An antibody Fv against a bacterial SnoaL-like domain-containing protein

The target was a bacterial SnoaL-like domain-containing protein, or possibly one domain of it: MDIRATLTELCEAFNAHDLDRIMAFFADDCVLEMPRGAEPWGTRCEGKRSVRDALATRFEGLPDVHYGSGQHFADEAANTGMSKWTLTGTTREGVKKEVRGCDFYTFRDGKVIRKDSYWKIVE

The starting binder was an antibody Fv: VH: QVQLVQSGAEVKKPGSSVKVSCKASGYTFTSYVIHWVRQAPGQGLEWIGVIISLDDKTAYNQKFKGRATITADKSTSTAYMELSSLRSEDTAVYYCARNKYDFGEDVFYIDVWGQGTLVTVSS VL: QIQLTQSPSSLSASVGDRVTITCSASSSVLYMYWYQQKPGKAPKAWIYKTSTLQSGVPSRFSGSGSGTDYTLTISSLQPEDFATYYCQQFYRLLATFGGGTKVEIK

Structure prediction before any mutation:
């Protein structure tokens, strides 16, 4: 598996807002850990349906969301990868958002089993 | 002050249609999502559908597919719900409700309800 | 389609009692929302994001849960808490309401 190539294609699917294409990269038992929540690990979404719902909410809340300036890193021996990017988007109220963040990915049998997300705090 | 003001009560015959209006004020109409919910006498709340005011994208409860049509008029800041082929079971109070997106928490939530419109379907 | 099952459908309790209302989802959801409705009035947003009280909601109310199982708790029931309570969830922009729990003061 070429993890860096996979992360490039996954980022393209995110920027197309193509939920079916995105979720095809994920295992049935995948986990998303969101950058915010009540726990030290944020809000944890378990399973394809929960993860899909969280991603859909982002696209519906920020219809023009884009993950730009993407850089992807891989440790093939550890089945892990990382993407860093700049999120841009406009809320439906017209408020411009910009935040730098990164995602840590764990793979099993060519599928994502964990996406662990981190954002810069913009105050 | 944010308000959703609905049209007045209606009495309809079986087989006819009804169109309920929901006029928004005190906020930018295209920045929010409008839900429609009904409540038959002595019954619970039942979701009908939703419209995104900006692009007129809609989604419906499968139960009402083919009978409910939700629209919006941006120039008057008014959402509409039309229900066709009325039956006595459609006798209910019909509510509109505003939904907004919280970017930081990545959630939608309903914050304002209309006063309700009683639709009575009787022979 | 996610279905929400509220339990009980109705209850009677005395002033000062601890009351717990449950809401079970047919599939895992991220958050649960709760509404209070008094007879003849529109529903009011009560608890959002599972545990966050809306402004003006008394601190005797709390919400908790995760996955498929959520609760609304009133620690010490007051006469003004007589109402019907509905749980609600979003799947994307699709919404589902529970059947409601009518709380009567005895």
């Amino acid at each position: 598996m070429d993890i860096r190539a996979t992360l490039t294609e996954l980022c393209e699917a995110f920027n197309a807002h193509d939920l079916d294409r995105i979720m095809a990269f994920f295992a049935d038992d995948c986990v998303l850990e969101m950058p915010r929540g009540a726990e030290p690990w944020g809000t944890r979404c378990e399973g394809k349906r929960s993860v899909r719902d969280a991603l859909a909410t982002r696209f519906e809340g920020l219809p023009d969301v884009h993950y730009g300036s993407g850089q992807h890193f891989a440790d093939e021996a550890a089945n892990t990868g990382m993407s860093k990017w700049t999120l841009t988007g406009t809320t439906r109220e017209g408020v411009k958002k910009e935040v730098r963040g990164c995602d840590f990915y764990t793979f099993r049998d060519g599928k994502v089993i964990r996406k662990d997300s981190y954002w810069k705090i913009v105050e | 002050q944010v308000q959703l003001v609905q049209s007045g009560a209606e009495v309809k015959k079986p087989g006819s249609s009804v169109k309920v209006s929901c006029k928004a004020s005190g906020y930018t109409f295209t920045s929010y999502v409008i839900h429609w919910v009904r409540q038959a006498p002595g019954q619970g709340l039942e979701w009908i559908g939703v419209i995104i005011s900006l692009d007129d994208k809609t989604a419906y409860n499968q139960k009402f597919k083919g009978r409910a049509t939700i629209t919006a008029d941006k120039s008057t800041s008014t959402a509409y719900m039309e229900l066709s082929s009325l039956r006595s079971e459609d006798t209910a109070v019909y509510y509109c409700a505003r939904n907004k997106y919280d970017f930081g928490e990545d959630v939608f939530y309903i914050d304002v309800w209309g006063q309700g419109t009683l639709v009575t379907v009787s022979s | 389609q996610i279905q929400l099952t509220q339990s009980p459908s109705s209850l009677s309790a005395s002033v000062g009692d601890r009351v717990t209302i449950t809401c079970s989802a047919s599939s895992s959801v991220l958050y649960m929302y709760w509404y209070q409705q008094k007879p003849g009035k529109a529903p009011k947003a009560w608890i959002y994001k599972t545990s966050t009280l809306q402004s003006g909601v008394p601190s005797r109310f709390s919400g908790s849960g995760s996955g498929t199982d959520y609760t609304l708790t009133i620690s010490s029931l007051q006469p003004e808490d007589f109402a019907t309570y509905y749980c609600q969830q979003f799947y994307r922009l699709l919404a589902t309401f529970g059947g409601g729990t009518k709380v009567e003061i005895k």

The site combined a largely charged helical stretch, including R49, D53, R58 and E60, with a hydrophobic patch around L62, L87 and W119 and loops bearing R36, R92 and E93. Binder residues are marked HC for the heavy chain or LC for the light chain, and unmarked residues belong to the target. Numbering runs sequentially along each chain. All structures and outcomes here were predicted by a model, and none was tested experimentally. Each variant was made from and compared with the current lead, initially the starting Fv.

For HC F103T/LC S28T, the predicted outcome was a large loss of affinity. HC F103, in CDR-H3, had rested against L62, L87, K97 and W119 while its backbone hydrogen-bonded to R58. LC S28, in CDR-L1, had made a backbone hydrogen bond to R49. The variant could not be placed reliably, so its contacts were unknown. Threonine was probably too small and polar to replace the ring, although either substitution could have contributed.

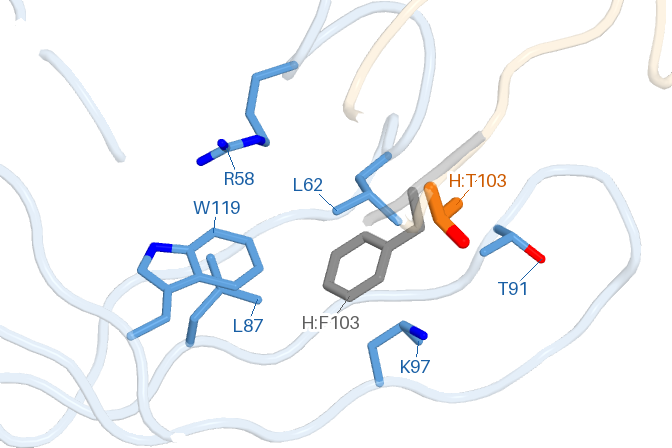
HC F103T near target R58, L62, L87, K97 and W119, with the old side chain gray, the new one orange and target residues blue. These views use one predicted model apiece and draw its polar contacts as dashes; the text goes by what most predictions agree on, which may be fewer bonds.

Given LC R92Q, the binder was predicted to hold the target about as tightly, and the lead stayed unchanged. This CDR-L3 arginine had touched A56 and formed a salt bridge with E60, but it also sat near the positive R52. Glutamine kept the A56 contact and met D53 through packing and a backbone hydrogen bond. Losing an attraction and a repulsion together may have roughly balanced out.

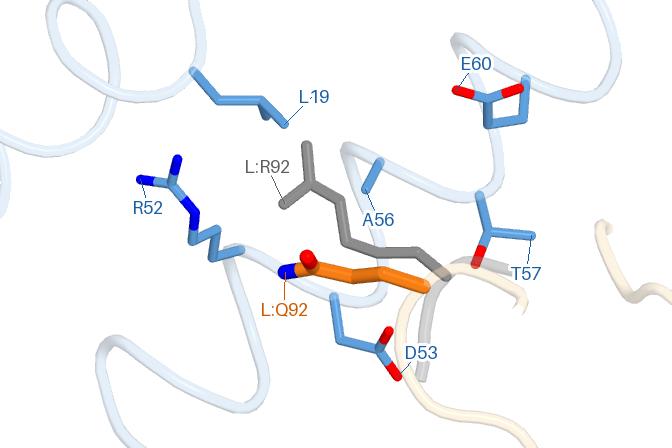
LC R92Q beside target R52, D53, A56 and E60.

Where HC D106R was made, predicted affinity fell sharply. The CDR-H3 aspartate had lain against M34, T57 and R58, forming a salt bridge with R58 and a hydrogen bond to its backbone. No dependable binding arrangement emerged with arginine. A long, positive side chain would be expected to repel the residue that aspartate had attracted.

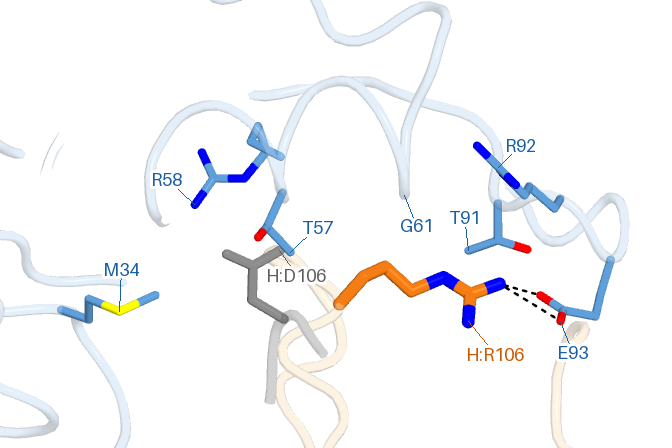
HC D106R with target M34, T57 and R58.

In the model, LC F90Y appeared to leave the binder worse at binding the target. LC F90, in CDR-L3, had made no consistent target contact, and the variant's placement was uncertain, so contacts did not explain the loss. The added hydroxyl may have disturbed packing within the antibody.

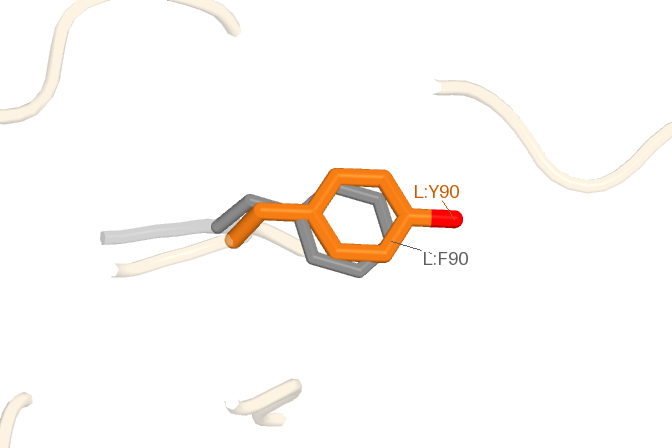
LC F90Y, with no target residue near enough to be drawn.

With HC S31T/LC S27D, predicted binding held about steady, and neither substitution was kept. In CDR-H1, HC T31 preserved serine's hydrogen bond to the backbone of target R92, while its packing shifted from E93 to R92. In CDR-L1, LC D27 turned a glancing contact with R49 into a salt bridge. However, the backbone-mediated hydrogen bonds linking HC F103 and HC D106 to R58 disappeared, and HC D106 lost contact with T57. These losses may have offset the new charge pair.

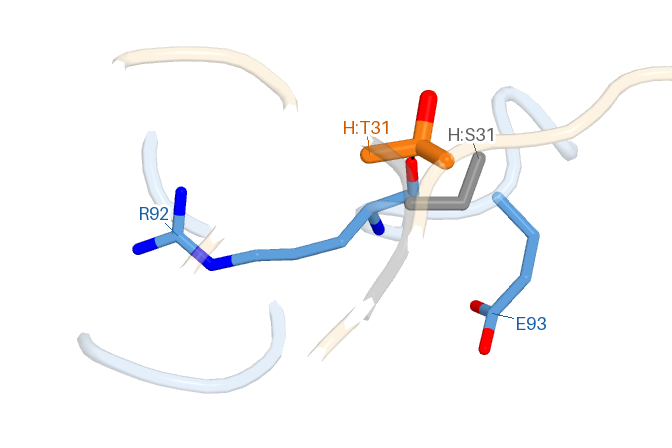
HC S31T beside target R92 and E93.

When the binder took on HC F103E/LC L30V, its modelled engagement was severely impaired. HC F103 had covered the hydrophobic patch, and LC L30, in CDR-L1, had leaned on C45. The new contacts could not be assigned. Burying glutamate among leucines and tryptophan is usually costly, and the shorter valine might not have reached C45, but the two effects were not separated.

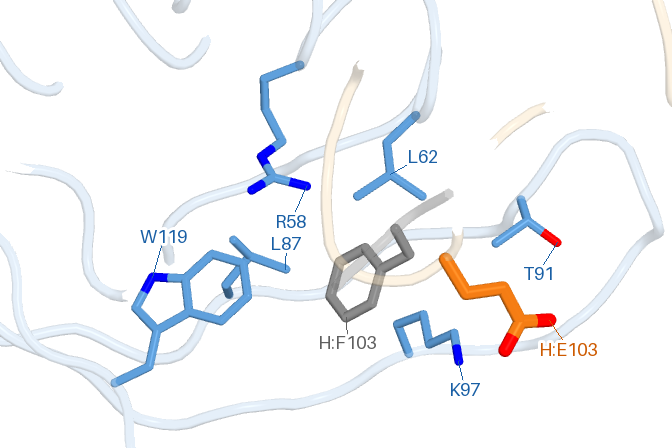
HC F103E, laid onto the earlier design's pose, near target L62, L87, K97 and W119.

For HC Y101D/D106Q, the prediction was a large drop in affinity. Both CDR-H3 residues had engaged R58, HC Y101 by a hydrogen bond and HC D106 by a salt bridge, and the tyrosine had also rested on G61. The model found no convincing fit afterward. Glutamine lacked the charge, and an aspartate elsewhere in the loop, at the cost of a ring, apparently could not compensate.

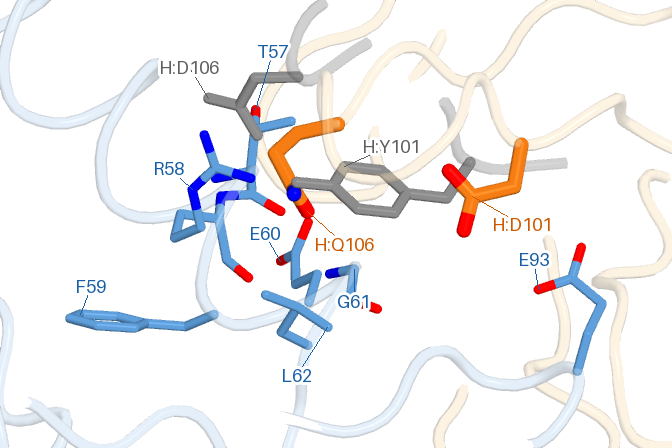
HC Y101D/D106Q, laid onto the earlier design's pose, with target T57, R58, E60 and G61.

Carrying LC L30F/Y31F, the binder was expected to hold the target far more weakly. In CDR-L1, LC L30 had touched C45, and LC Y31 had packed against and hydrogen-bonded to T43. The variant's position on the target was unresolved. Extra bulk at the first position or the missing hydroxyl at the second could have been responsible.

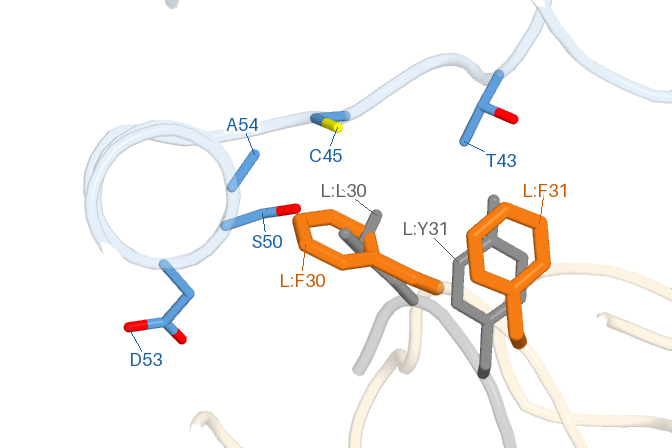
LC L30F/Y31F near target T43, C45, S50, D53 and A54.

Where HC S31H/F103E was introduced, computed affinity dropped steeply. Histidine replaced the small serine that had bonded to the backbone of target R92, and glutamate again replaced the ring on the hydrophobic patch. No trustworthy complex emerged. Two poor variants now shared HC F103E, suggesting that nearby K97 could not make an acid welcome there, though neither tested it alone.

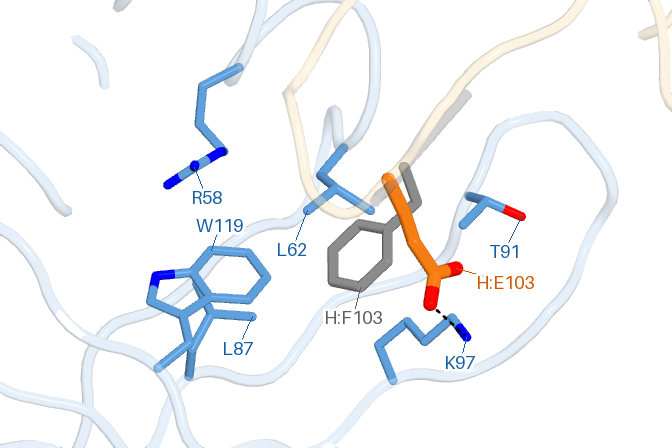
HC F103E among target R58, L62, L87, K97 and W119.

In the model, HC F103V/D106F left the binder much worse at binding the target. The old residues had supplied the aromatic packing and the R58 salt bridge, while the new ones could not be located with confidence. Valine likely covered less of the patch, and phenylalanine offered R58 no negative charge.

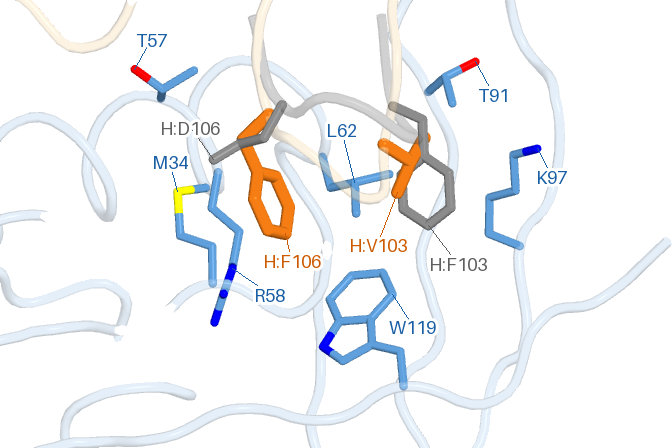
HC F103V/D106F with target M34, T57, R58, L62, K97 and W119.

With HC D106I/LC Y91F, predicted binding weakened greatly. Isoleucine removed the charge facing R58, and phenylalanine removed the hydroxyl from a CDR-L3 tyrosine that had lain against D53. The resulting interface was too uncertain to read. The loss fitted a need for aspartate at HC 106, although the light-chain substitution may have added to it.

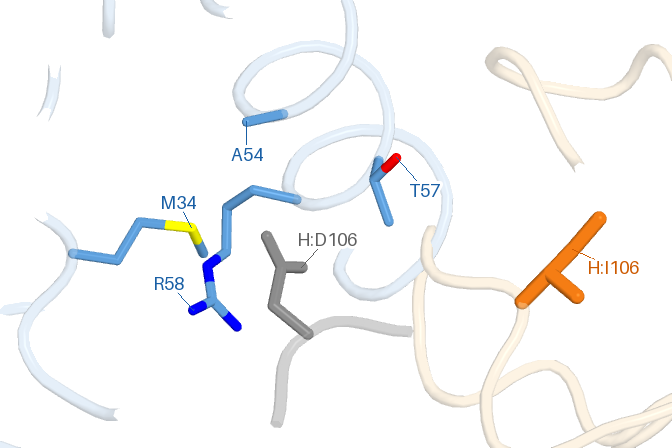
HC D106I, laid onto the earlier design's pose, beside target M34, A54, T57 and R58.

When the binder took on HC S31N/LC F90N, its engagement was predicted to suffer badly. HC S31 had contacted target R92 and E93, whereas LC F90 had no regular partner on the target. The model settled on no reliable arrangement. Together with LC F90Y, this hinted that the phenylalanine supported the antibody's own structure, but HC S31N could also have been harmful.

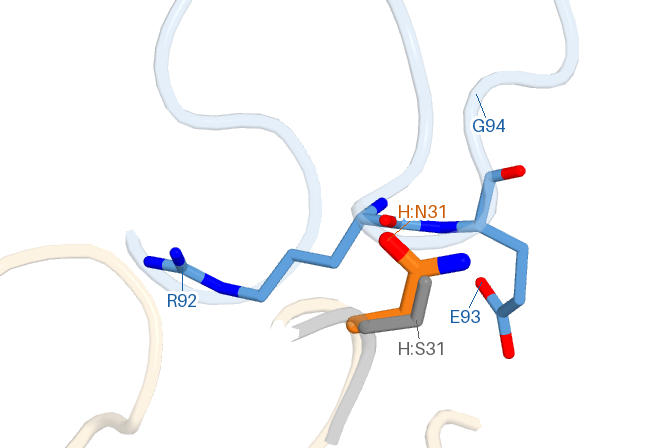
HC S31N, laid onto the earlier design's pose, near target R92, E93 and G94.

For LC L30F alone, the predicted outcome was a large loss of affinity. Leucine had fitted against C45, and no credible placement was found with phenylalanine. Both are hydrophobic, so size or shape was the likely problem. This substitution was enough to account for the LC L30F/Y31F result, leaving the value of the LC Y31 hydroxyl unknown.

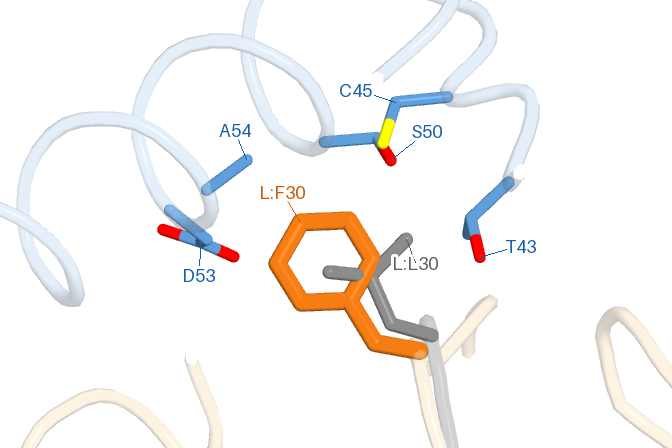
LC L30F beside target T43, C45, S50, D53 and A54.

Given HC F29S/LC R92G, the binder was predicted to hold the target far more tightly, and this variant became the current lead. HC 29, in CDR-H1, made no persistent target contact before or after. LC G92 gave up the arginine's contacts, including its closeness to R52, and formed a backbone hydrogen bond to D53. Meanwhile HC K57, in CDR-H2, took over the salt bridge with E60. LC R92Q had also removed the charge and bonded to D53 without a gain, so those changes alone seemed insufficient. Glycine's small size or flexibility may have let the interface settle, or HC F29S may have acted indirectly.

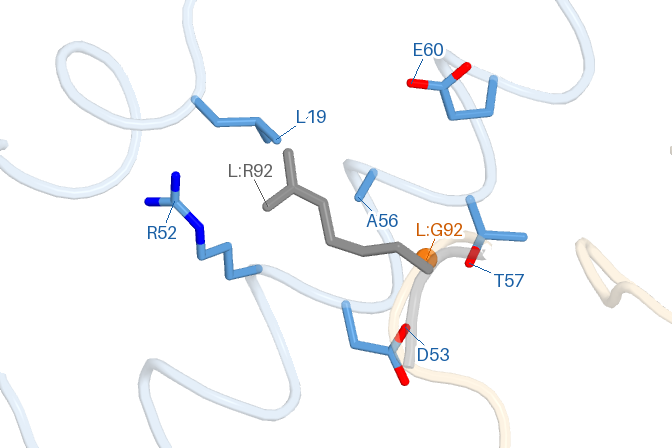
LC R92G with target R52, D53, A56 and E60.

Where HC F108T was made in the new lead, predicted affinity fell a long way. This CDR-H3 ring had spanned T57, E60 and G61, whereas threonine reached only T57. The HC K57 salt bridge to E60, the HC Y101 hydrogen bond to R58 and the HC D106 contact with T57 also vanished. Added packing of LC L30 on A54 and LC Y31 on T43 did not compensate. The ring probably helped seat its neighbours along the helix.

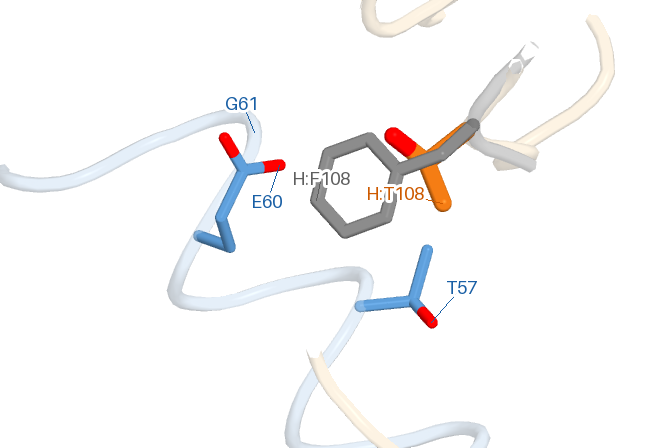
HC F108T against target T57, E60 and G61.

In the model, HC G104D appeared to make the binder better at binding the target, and it was carried into the current lead. The CDR-H3 glycine had only grazed R36, while aspartate packed against it. LC S28 also regained its backbone hydrogen bond to R49. An acid plausibly suited the positive R36, although no salt bridge was seen.

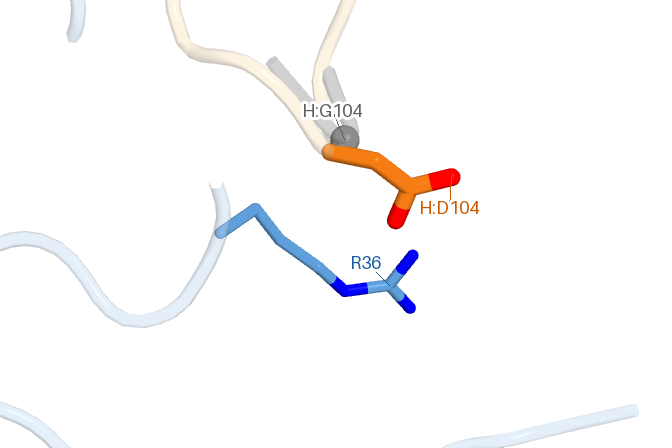
HC G104D beside target R36.

With HC D55V/Y101W, computed binding weakened sharply, and the lead stood. HC D55, in CDR-H2, had brushed target R92, and valine made no lasting contact. Tryptophan at HC 101 touched G61 and L62 but lost tyrosine's packing on T57 and R58 and its hydrogen bond to R58. The HC F103 backbone bond to R58 also went, as did the contacts of HC K100 with E93 and HC D104 with R36. The larger ring may have displaced CDR-H3, though its effect was not isolated.

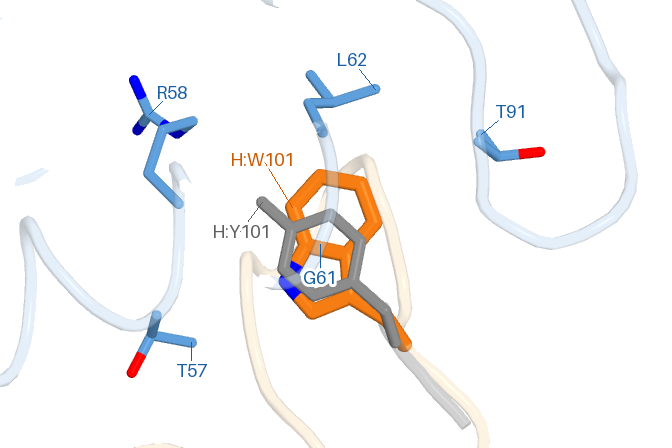
HC Y101W near target T57, R58, G61 and L62.

The best design overall carried HC F29S/G104D and LC R92G, and was predicted to bind far better than the starting Fv: VH: QVQLVQSGAEVKKPGSSVKVSCKASGYTSTSYVIHWVRQAPGQGLEWIGVIISLDDKTAYNQKFKGRATITADKSTSTAYMELSSLRSEDTAVYYCARNKYDFDEDVFYIDVWGQGTLVTVSS VL: QIQLTQSPSSLSASVGDRVTITCSASSSVLYMYWYQQKPGKAPKAWIYKTSTLQSGVPSRFSGSGSGTDYTLTISSLQPEDFATYYCQQFYGLLATFGGGTKVEIK

Its interface was modelled with confidence. In this complex HC S29 hydrogen-bonded to the backbone of target R92 and touched E93, contacts it had not shown when first introduced.

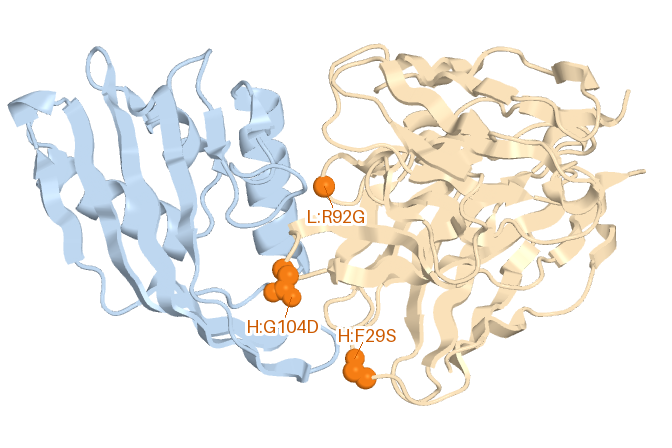
The whole final complex, with the target pale blue, the binder pale orange and side chains that differ from the start as orange spheres.

The predictions favored a binder built around CDR-H3, with aspartate at HC 106 and tyrosine at HC 101 to engage R58, phenylalanine at HC 103 to cover the hydrophobic patch, and phenylalanine at HC 108 to lie along the helix. Single substitutions supported this at HC 106 and HC 108, while the evidence for HC 101 and HC 103 came from pairs. Around that core, they favored aspartate at HC 104 beside R36, leucine at LC 30 against C45, and glycine at LC 92 together with serine at HC 29, with HC K57 pairing with E60. They argued against a positive or uncharged residue at HC 106, smaller replacements for these CDR-H3 rings, added bulk at LC 30 and possibly HC 101, and more polar replacements for LC F90, even though it lay away from the target.